# Fitting an antibody to the loops and strands of a DUF504 protein

An aspartate on a loop of the target sits in mixed company. In the starting complex, its backbone hydrogen-bonds to the antibody's light chain, while its negative charge meets both a heavy-chain lysine and a light-chain glutamate.

The target is a DUF504 domain-containing protein from Chloroflexota, and the binder is an antibody Fv. All structures and outcomes here are computed rather than measured.

Target sequence: MITLLVHINNAEPIKLDVDTVPEPTDSVLIGKNPREKTEREVGWIEDGVTTIVLPWHRINYIEILPAPSDETEFPMPFRDS

Starting design: VH: EVQLVQSGAEVKKPGSSVKVSCKASGYSFPTDAISWVRQAPGQGLEWMGVIILILDTINYAQKFQGRVTITADESTSTAYMELSSLRSEDTAVYYCARKNLLAWKSVTYWGQGTLVTVSS VL: NFMLTQPHSVSESPGKTVTISCTRSSGLIKLHLVQWYQQRPGSAPTTVIYEFKNRPSGVPDRFSGSIDSSSNSASLTISGLKTEDEADYYCQSAAGQLNPGVFGGGTKLTVL

Modelled complex:
């Protein structure tokens, strides 16, 4: 999974999972599994939402996070799927 | 389970147009990305374009820009691809392929394919 | 714009392991999810790997996917080859969110 940390106007940044990094010609950012930087649910996003669409004017900047090491997945009994 | 059923094989003359349909069986979800992909005999897969239903957004491969038109009818859960100014090199099997943007782990599903033969 | 380069063909004996590469010509492969499709003769493609390494339900665990950042490539690995694995295999990756549409040239797998 490719994870972005998205810095949104007047809000704490959120993590989004994407199929690909955004291209200059994209008109919006489409992301999955919105969550806080701490991996907790985002309070202003309705429960059960799996995909959000953000217009560029709501975004300050985007961090493309490095892939987590496979070792960080070993301690968990379940894969996040 | 959603399945994609495409319209039947067609034989066309050069210079004409073809319109292939792709119907989702059961309920259609407006969050689908529906791609059109063709395969000439003995050749590989070639992406033609995509429609993203919830965004009402269409994007075409540069090679087909100006000749291809992709549409969808949400009331019938059907996507369409029309290719104009047909030539013999457009002889191919045309596939629709669907990816549900809402699915947590989204797998692409393929229609059965539609053979379009362009001959004089 | 970019290309995905696959070997034209590979062959291997039943029970052995084969790896099919998919090299991205520009942009980092790790930033654009890769899918792998299997196409048996006369049939539509089916997904065998999605999102670099995940198997859809019903795909045997002898199919696996990986990426290698140093060679800018993805790989499909099939262990314990069976004659039923004889097919064409395509990788796919996107240029952007609204441009999903680049396929590799395809690899014909022959199981001897």
């Amino acid at each position: 999974m490719i994870t972005l940390l998205v810095h949104i106007n007047n809000a704490e940044p959120i993590k989004l999972d994407v199929d690909t990094v955004p291209e200059p010609t994209d008109s919006v950012l489409i992301g999955k599994n919105p969550r806080e930087k701490t991996e907790r649910e985002v309070g202003w996003i309705e429960d059960g939402v799996t995909t959000i669409v953000l217009p560029w004017h709501r975004i300050n900047y985007i961090e493309i996070l490095p892939a987590p090491s496979d070792e960080t997945e070993f301690p968990m009994p379940f894969r996040d799927s | 389970e959603v399945q994609l059923v495409q319209s039947g094989a067609e034989v066309k003359k050069p210079g004409s147009s073809v319109k292939v349909s792709c119907k989702a069986s059961g309920y259609s979800f407006p969050t689908d990305a529906i791609s059109w992909v063709r395969q000439a005999p003995g050749q590989g897969l070639e992406w033609m374009g995509v429609i993203i239903l919830i965004l009402d957004t269409i994007n075409y491969a540069q090679k087909f820009q100006g000749r291809v038109t992709i549409t969808a009818d949400e009331s019938t859960s059907t996507a369409y691809m029309e290719l104009s100014s047909l030539r013999s090199e457009d002889t191919a099997v045309y596939y629709c392929a669907r990816k549900n943007l809402l699915a947590w782990k989204s797998v692409t599903y393929w229609g059965q394919g539609t053979l379009v033969t362009v001959s004089s | 714009n970019f290309m995905l380069t696959q070997p034209h063909s590979v062959s291997e004996s039943p029970g052995k392991t084969v790896t099919i590469s998919c090299t991205r010509s520009s942009g980092l492969i790790k930033l654009h999810l890769v899918q792998w499709y299997q196409q048996r003769p006369g049939s539509a493609p089916t997904t065998v790997i999605y999102e670099f390494k995940n198997r859809p339900s019903g795909v045997p665990d002898r199919f696996s996917g990986s990426i290698d950042s140093s060679s800018n490539s993805a790989s499909l690995t099939i262990s314990g080859l069976k004659t039923e694995d004889e097919a064409d295999y395509y990788c796919q990756s996107a240029a952007g969110q609204l441009n999903p549409g680049v396929f590799g040239g395809g690899t014909k797998l022959t199981v001897l």

Numbering runs sequentially along each chain, without an antibody numbering scheme, and that aspartate is target D19. Each variant is made from the best design so far and compared with it.

## Around the target loop from D19 to V28

The first variant pairs heavy K99R with light Q97M. Heavy K99, in CDR-H3, forms a salt bridge with target D19. Light Q97, in CDR-L3, hydrogen-bonds to target D26 and the backbone of target V28 and I30, and rests against target L29.

The predicted effect is negative, and the starting design stays. The variant has no reliable modelled pose. Methionine's inability to replace glutamine's hydrogen bonds is a possible cause, but the two swaps cannot be separated here.

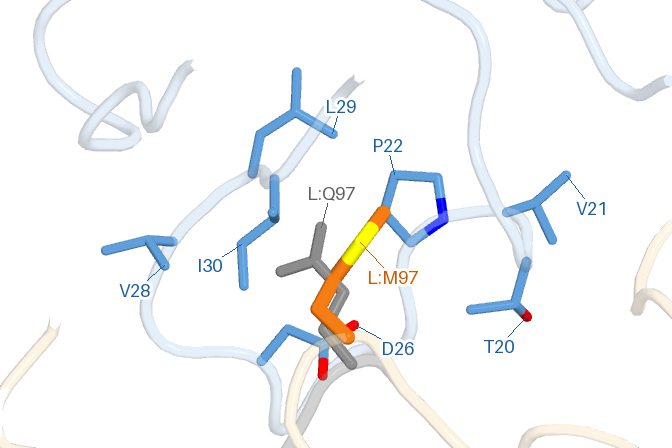
Light Q97M near target D26, V28, L29 and I30, with the old side chain in gray, the new one in orange and the target's residues in blue. Throughout, dashed lines are the polar contacts of just the one model drawn; only those that persist from model to model count as bonds in the text.

Light H32Y changes a CDR-L1 histidine that hydrogen-bonds to target T20. Predicted affinity rises, and the swap is carried forward. The tyrosine lies against target T20, V21 and E23 and hydrogen-bonds to that glutamate, so its larger ring and polar tip probably suit this stretch of loop. Among other adjustments, heavy L55 gains contact with target V28, and heavy K99 loses its salt bridge.

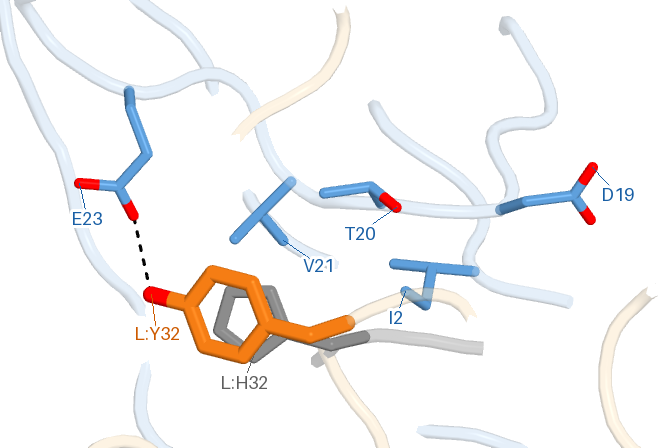
Light H32Y beside target T20, V21 and E23.

Next comes light Q97M alone. In the best design so far, the glutamine nestles against target T20, P22 and I30 and hydrogen-bonds to the backbone of target T20 and I30, while its own backbone bonds to target D26.

This variant is a far poorer predicted binder and is dropped. It cannot be placed on the target with confidence. Methionine is roughly glutamine's size, which points to the missing amide as the likely problem: covered backbone groups need hydrogen-bond partners.

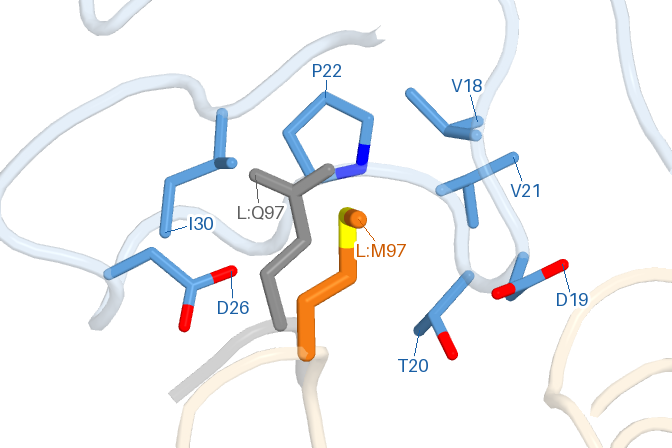
Light Q97M overlaid on the earlier design's pose, near target T20, P22, D26 and I30.

Light Y32R replaces the tyrosine that covers target T20, V21 and E23. It underperforms in silico, so tyrosine stays. The arginine forms a salt bridge with target E23, but the pose shifts. Light L33 and F52 now meet target I2, while heavy L55 and W104 lose their packing against target V28 and K32, respectively. A charge pair apparently does not make up for the ring's fit.

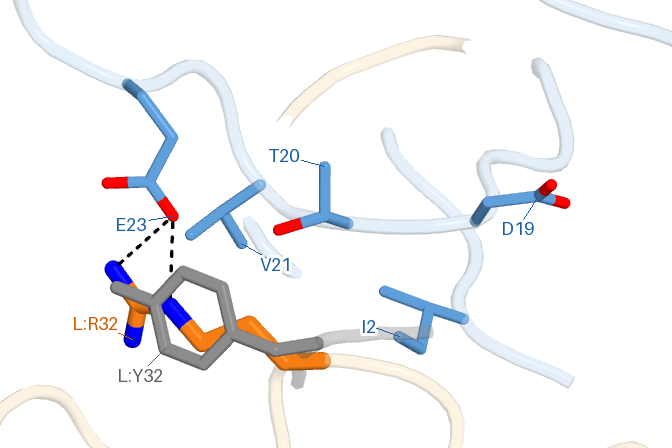
Light Y32R with target T20, V21 and E23.

Nearby, light K30H changes a lysine that forms salt bridges with target D70 and E73. Predicted affinity is about the same, and lysine is retained. The histidine loses those bridges and only grazes target I2. The bridges may be worth little, as is common when water competes for charged groups.

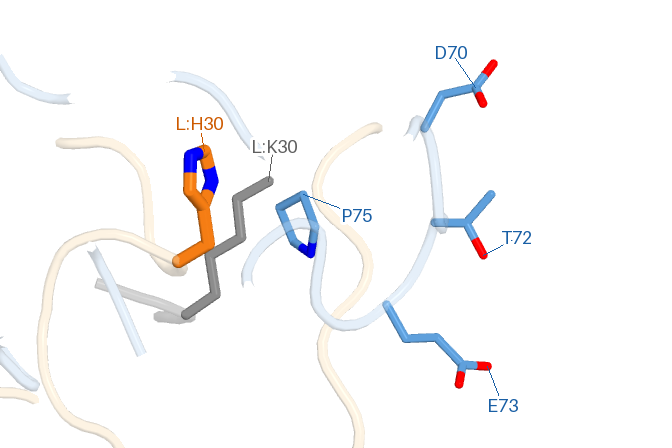
Light K30H with target D70, T72, E73 and P75.

## The target strand at I30 and K32, and its neighbors

Heavy A103G/W104S alters adjacent CDR-H3 residues. The alanine's backbone hydrogen-bonds to target K32, and the tryptophan leans on target M1 and K32. Predicted affinity falls sharply, and neither swap is kept. There is no dependable pose to inspect. Glycine may loosen the loop and serine may offer too little surface, but either or both could be responsible.

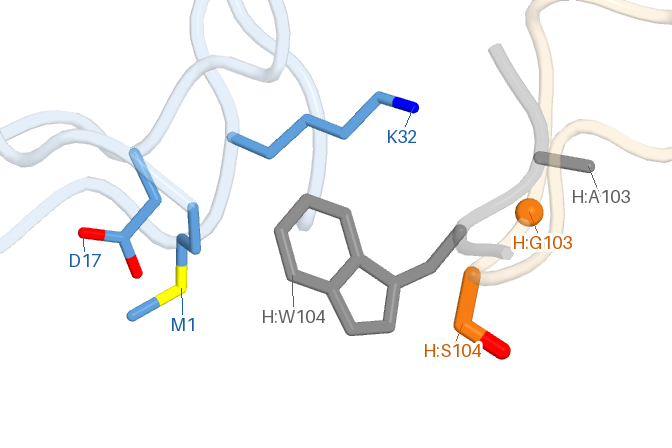
Heavy A103G/W104S superimposed on the earlier design's pose, with target M1, D17 and K32.

Heavy L101I moves the branch point of a side chain that only brushes target I30 and K32. The result is a better predicted binder and becomes the best design so far. Isoleucine touches the same residues just as lightly, so the contacts do not explain the gain. Branching closer to the backbone might help shape the loop.

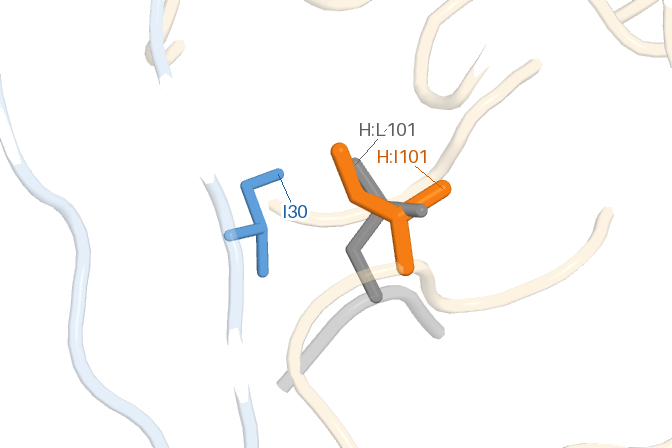
Heavy L101I next to target I30.

Another variant combines heavy T57I with light G96T. Heavy T57, in CDR-H2, skims target S27, while light G96 makes faint contact with target T20, E23 and D26.

The pair is predicted to destabilize the complex severely and is set aside. No convincing pose emerges. Threonine might crowd CDR-L3 or prevent a backbone shape that glycine allows beside light Q97, though the heavy-chain swap cannot be ruled out.

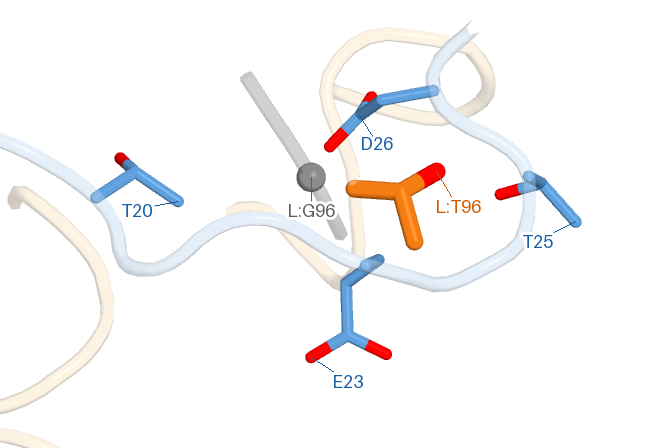
Light G96T placed on the earlier design's pose, near target T20, E23, T25 and D26.

Heavy T57Y comes together with light L33A. The threonine is the one skimming target S27. The leucine lies against target D19, and its backbone hydrogen-bonds to target D19 and T20.

This pair outperforms the best design so far in silico, and both swaps are carried forward. The alanine preserves the leucine's contacts, and the tyrosine only just reaches target T25 and S27. Elsewhere, heavy I101 takes over from heavy L102 against target I30, while heavy W104 gains contact with target T50 and a hydrogen bond from its backbone to target K32. Better seating of CDR-H3 may explain the gain, but neither swap can be credited alone.

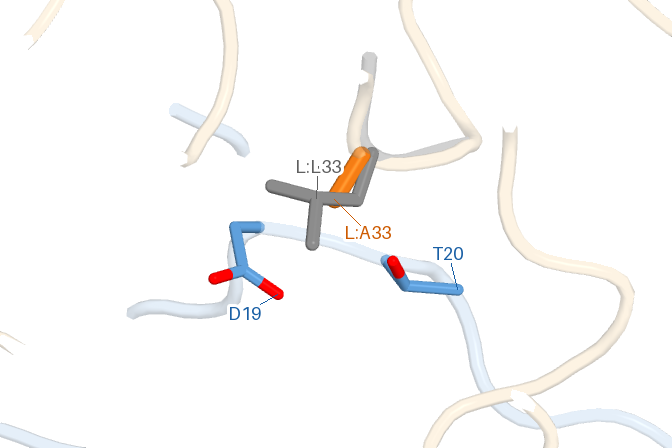
Light L33A beside target D19 and T20.

## CDR-L3 and CDR-H3 across the site

Light Q97L puts leucine in place of the glutamine that fits among target T20, P22 and I30 and bonds to the target's backbone. The predicted effect is strongly negative, so glutamine remains. The new contacts are too uncertain to describe. Leucine and methionine differ in shape but both lack the amide, which strengthens the inference that this position needs side-chain hydrogen bonds.

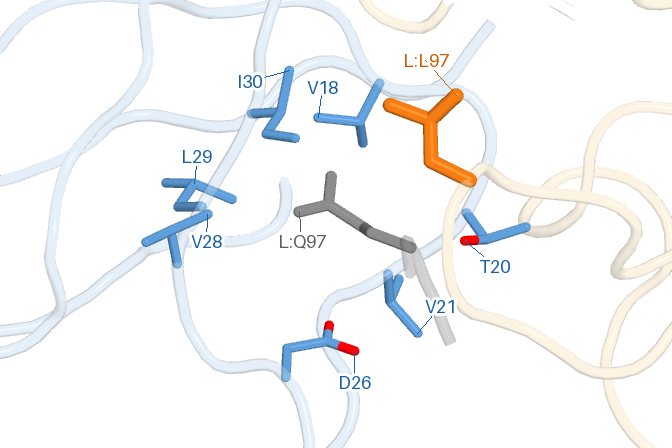
Light Q97L among target T20, D26, V28 and I30.

Heavy L55F/L102W turns two leucines into aromatic residues. Heavy L55 touches target V28, and heavy L102 sits against target T51, bonding to it through its own backbone.

The variant underperforms in silico by a wide margin and is not kept. The rings preserve the old contacts and add more: phenylalanine reaches target I30, and both reach target V53. However, heavy I101 loses its packing against target I30. Heavy W104 gives up target T50 and its backbone bond to target K32, picking up target M1 and D17. The added bulk seems to displace useful contacts, though which ring does so is unresolved.

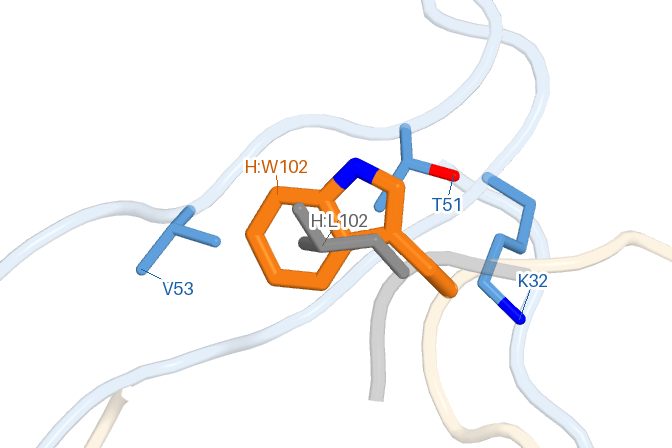
Heavy L102W with target K32, T51 and V53.

Heavy L102Y is paired with light A33Y. The leucine contacts target T51, and the alanine sits against target D19, with backbone bonds to target D19 and T20. Predicted affinity falls steeply, and both swaps are discarded. Without a trustworthy pose, the cause is uncertain. Both positions bring their backbone close to the target, so a tyrosine could be hard to accommodate at either.

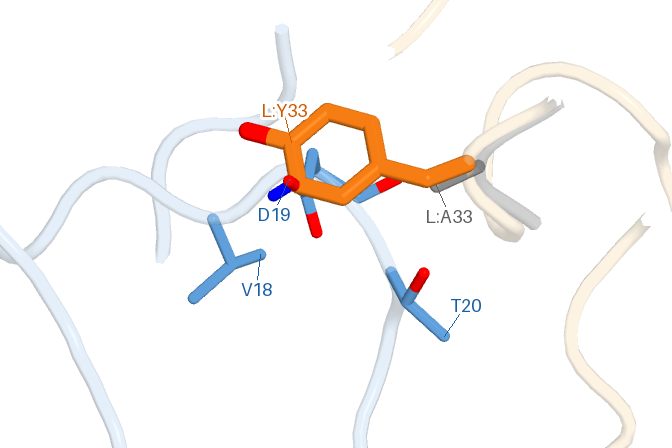
Light A33Y overlaid on the earlier design's pose, beside target V18, D19 and T20.

Heavy W104L replaces the tryptophan that rests on target K32 and T50 and bonds to that lysine through its backbone. The predicted effect is roughly neutral, and tryptophan stays. Leucine touches both residues, although the hydrogen bond is lost. A medium-sized nonpolar side chain appears to be enough here.

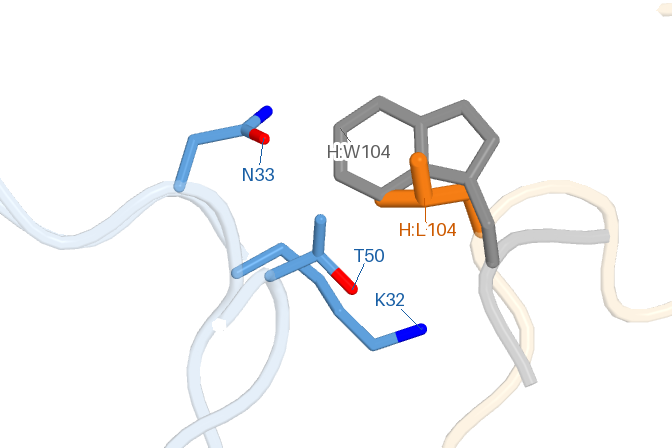
Heavy W104L near target K32, N33 and T50.

Heavy I101V/A103Q shortens the isoleucine lying against target I30 and lengthens the alanine whose backbone bonds to target K32. In silico, it performs about as well as the best design so far, which keeps its place. Both contacts persist, while heavy L102 regains target I30 and heavy W104 loses its backbone bond. Valine shares isoleucine's branching, and glutamine can make the same backbone bond as alanine, which may explain the tolerance.

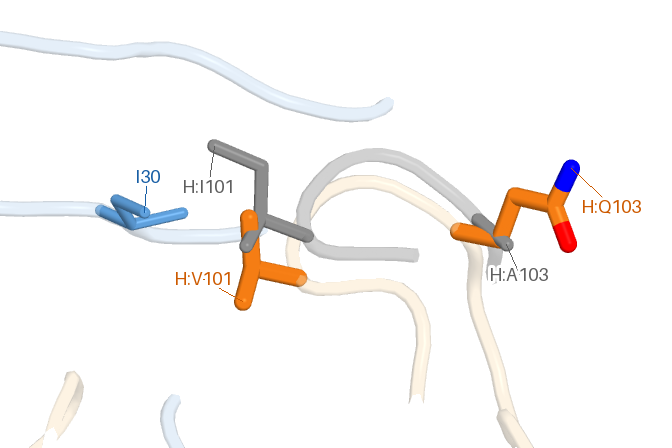
Heavy I101V/A103Q with target I30.

Light L98D changes a CDR-L3 leucine that lies across target D26, S27 and I30, with its backbone bonded to target D26. The swap is predicted to destabilize the complex greatly, so leucine is kept. Modelling yields no credible placement. Aspartate probably costs nonpolar contact with target I30 while bringing a negative charge up to target D26.

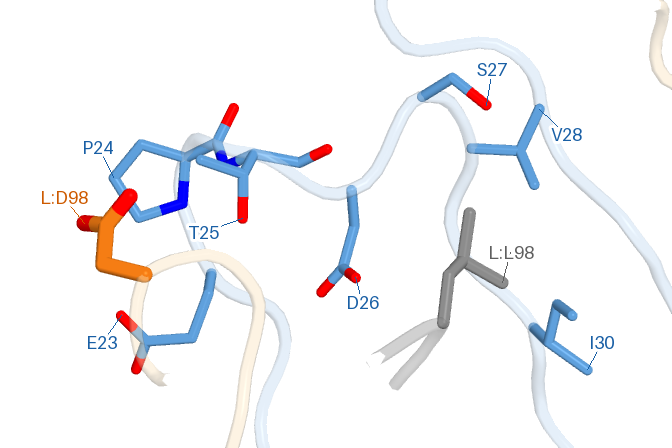
Light L98D superimposed on the earlier design's pose, near target D26, S27 and I30.

## The assembled interface

The best design overall carries heavy T57Y/L101I and light H32Y/L33A. It is a far better predicted binder than the start, and its interface is modelled with moderate confidence.

Final design: VH: EVQLVQSGAEVKKPGSSVKVSCKASGYSFPTDAISWVRQAPGQGLEWMGVIILILDYINYAQKFQGRVTITADESTSTAYMELSSLRSEDTAVYYCARKNILAWKSVTYWGQGTLVTVSS VL: NFMLTQPHSVSESPGKTVTISCTRSSGLIKLYAVQWYQQRPGSAPTTVIYEFKNRPSGVPDRFSGSIDSSSNSASLTISGLKTEDEADYYCQSAAGQLNPGVFGGGTKLTVL

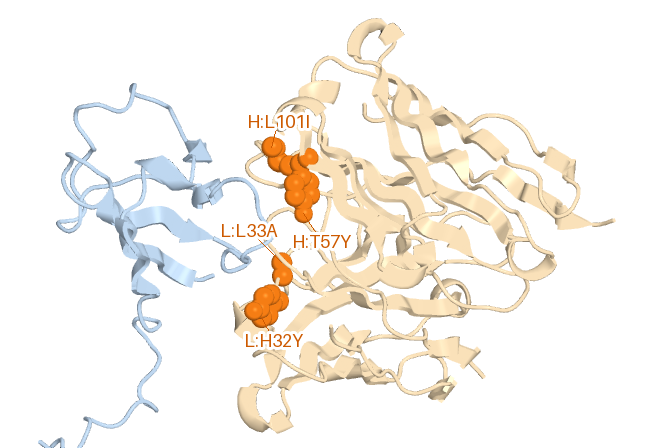
The whole final complex, with the target in pale blue, the binder in pale orange and the side chains that differ from the start as orange spheres.

Along the target's D19 to V28 loop, the predictions favor a light chain that combines hydrogen bonds with close packing. That means glutamine at light 97 to satisfy the target's backbone, leucine at light 98 against target I30, and tyrosine at light 32 beside target V21 and E23. Light L31 and A33 pair with the target backbone to backbone, and a small side chain suffices at light 33. Salt bridges, such as those of light K30, appear to matter less.

On the neighboring strands, the predictions favor moderately sized nonpolar residues: leucines at heavy 55 and 102, and isoleucine, or perhaps valine, at heavy 101. Tryptophan and leucine serve about equally at heavy 104, and the CDR-H3 backbone supplies hydrogen bonds to target K32 and T51.

The clearest things to avoid are nonpolar replacements for light Q97, an acid at light 98 and arginine at light 32. Evidence from paired swaps also suggests caution with aromatic rings at heavy 55, heavy 102 or light 33, with replacing light G96, and with shrinking heavy 103 and 104 together.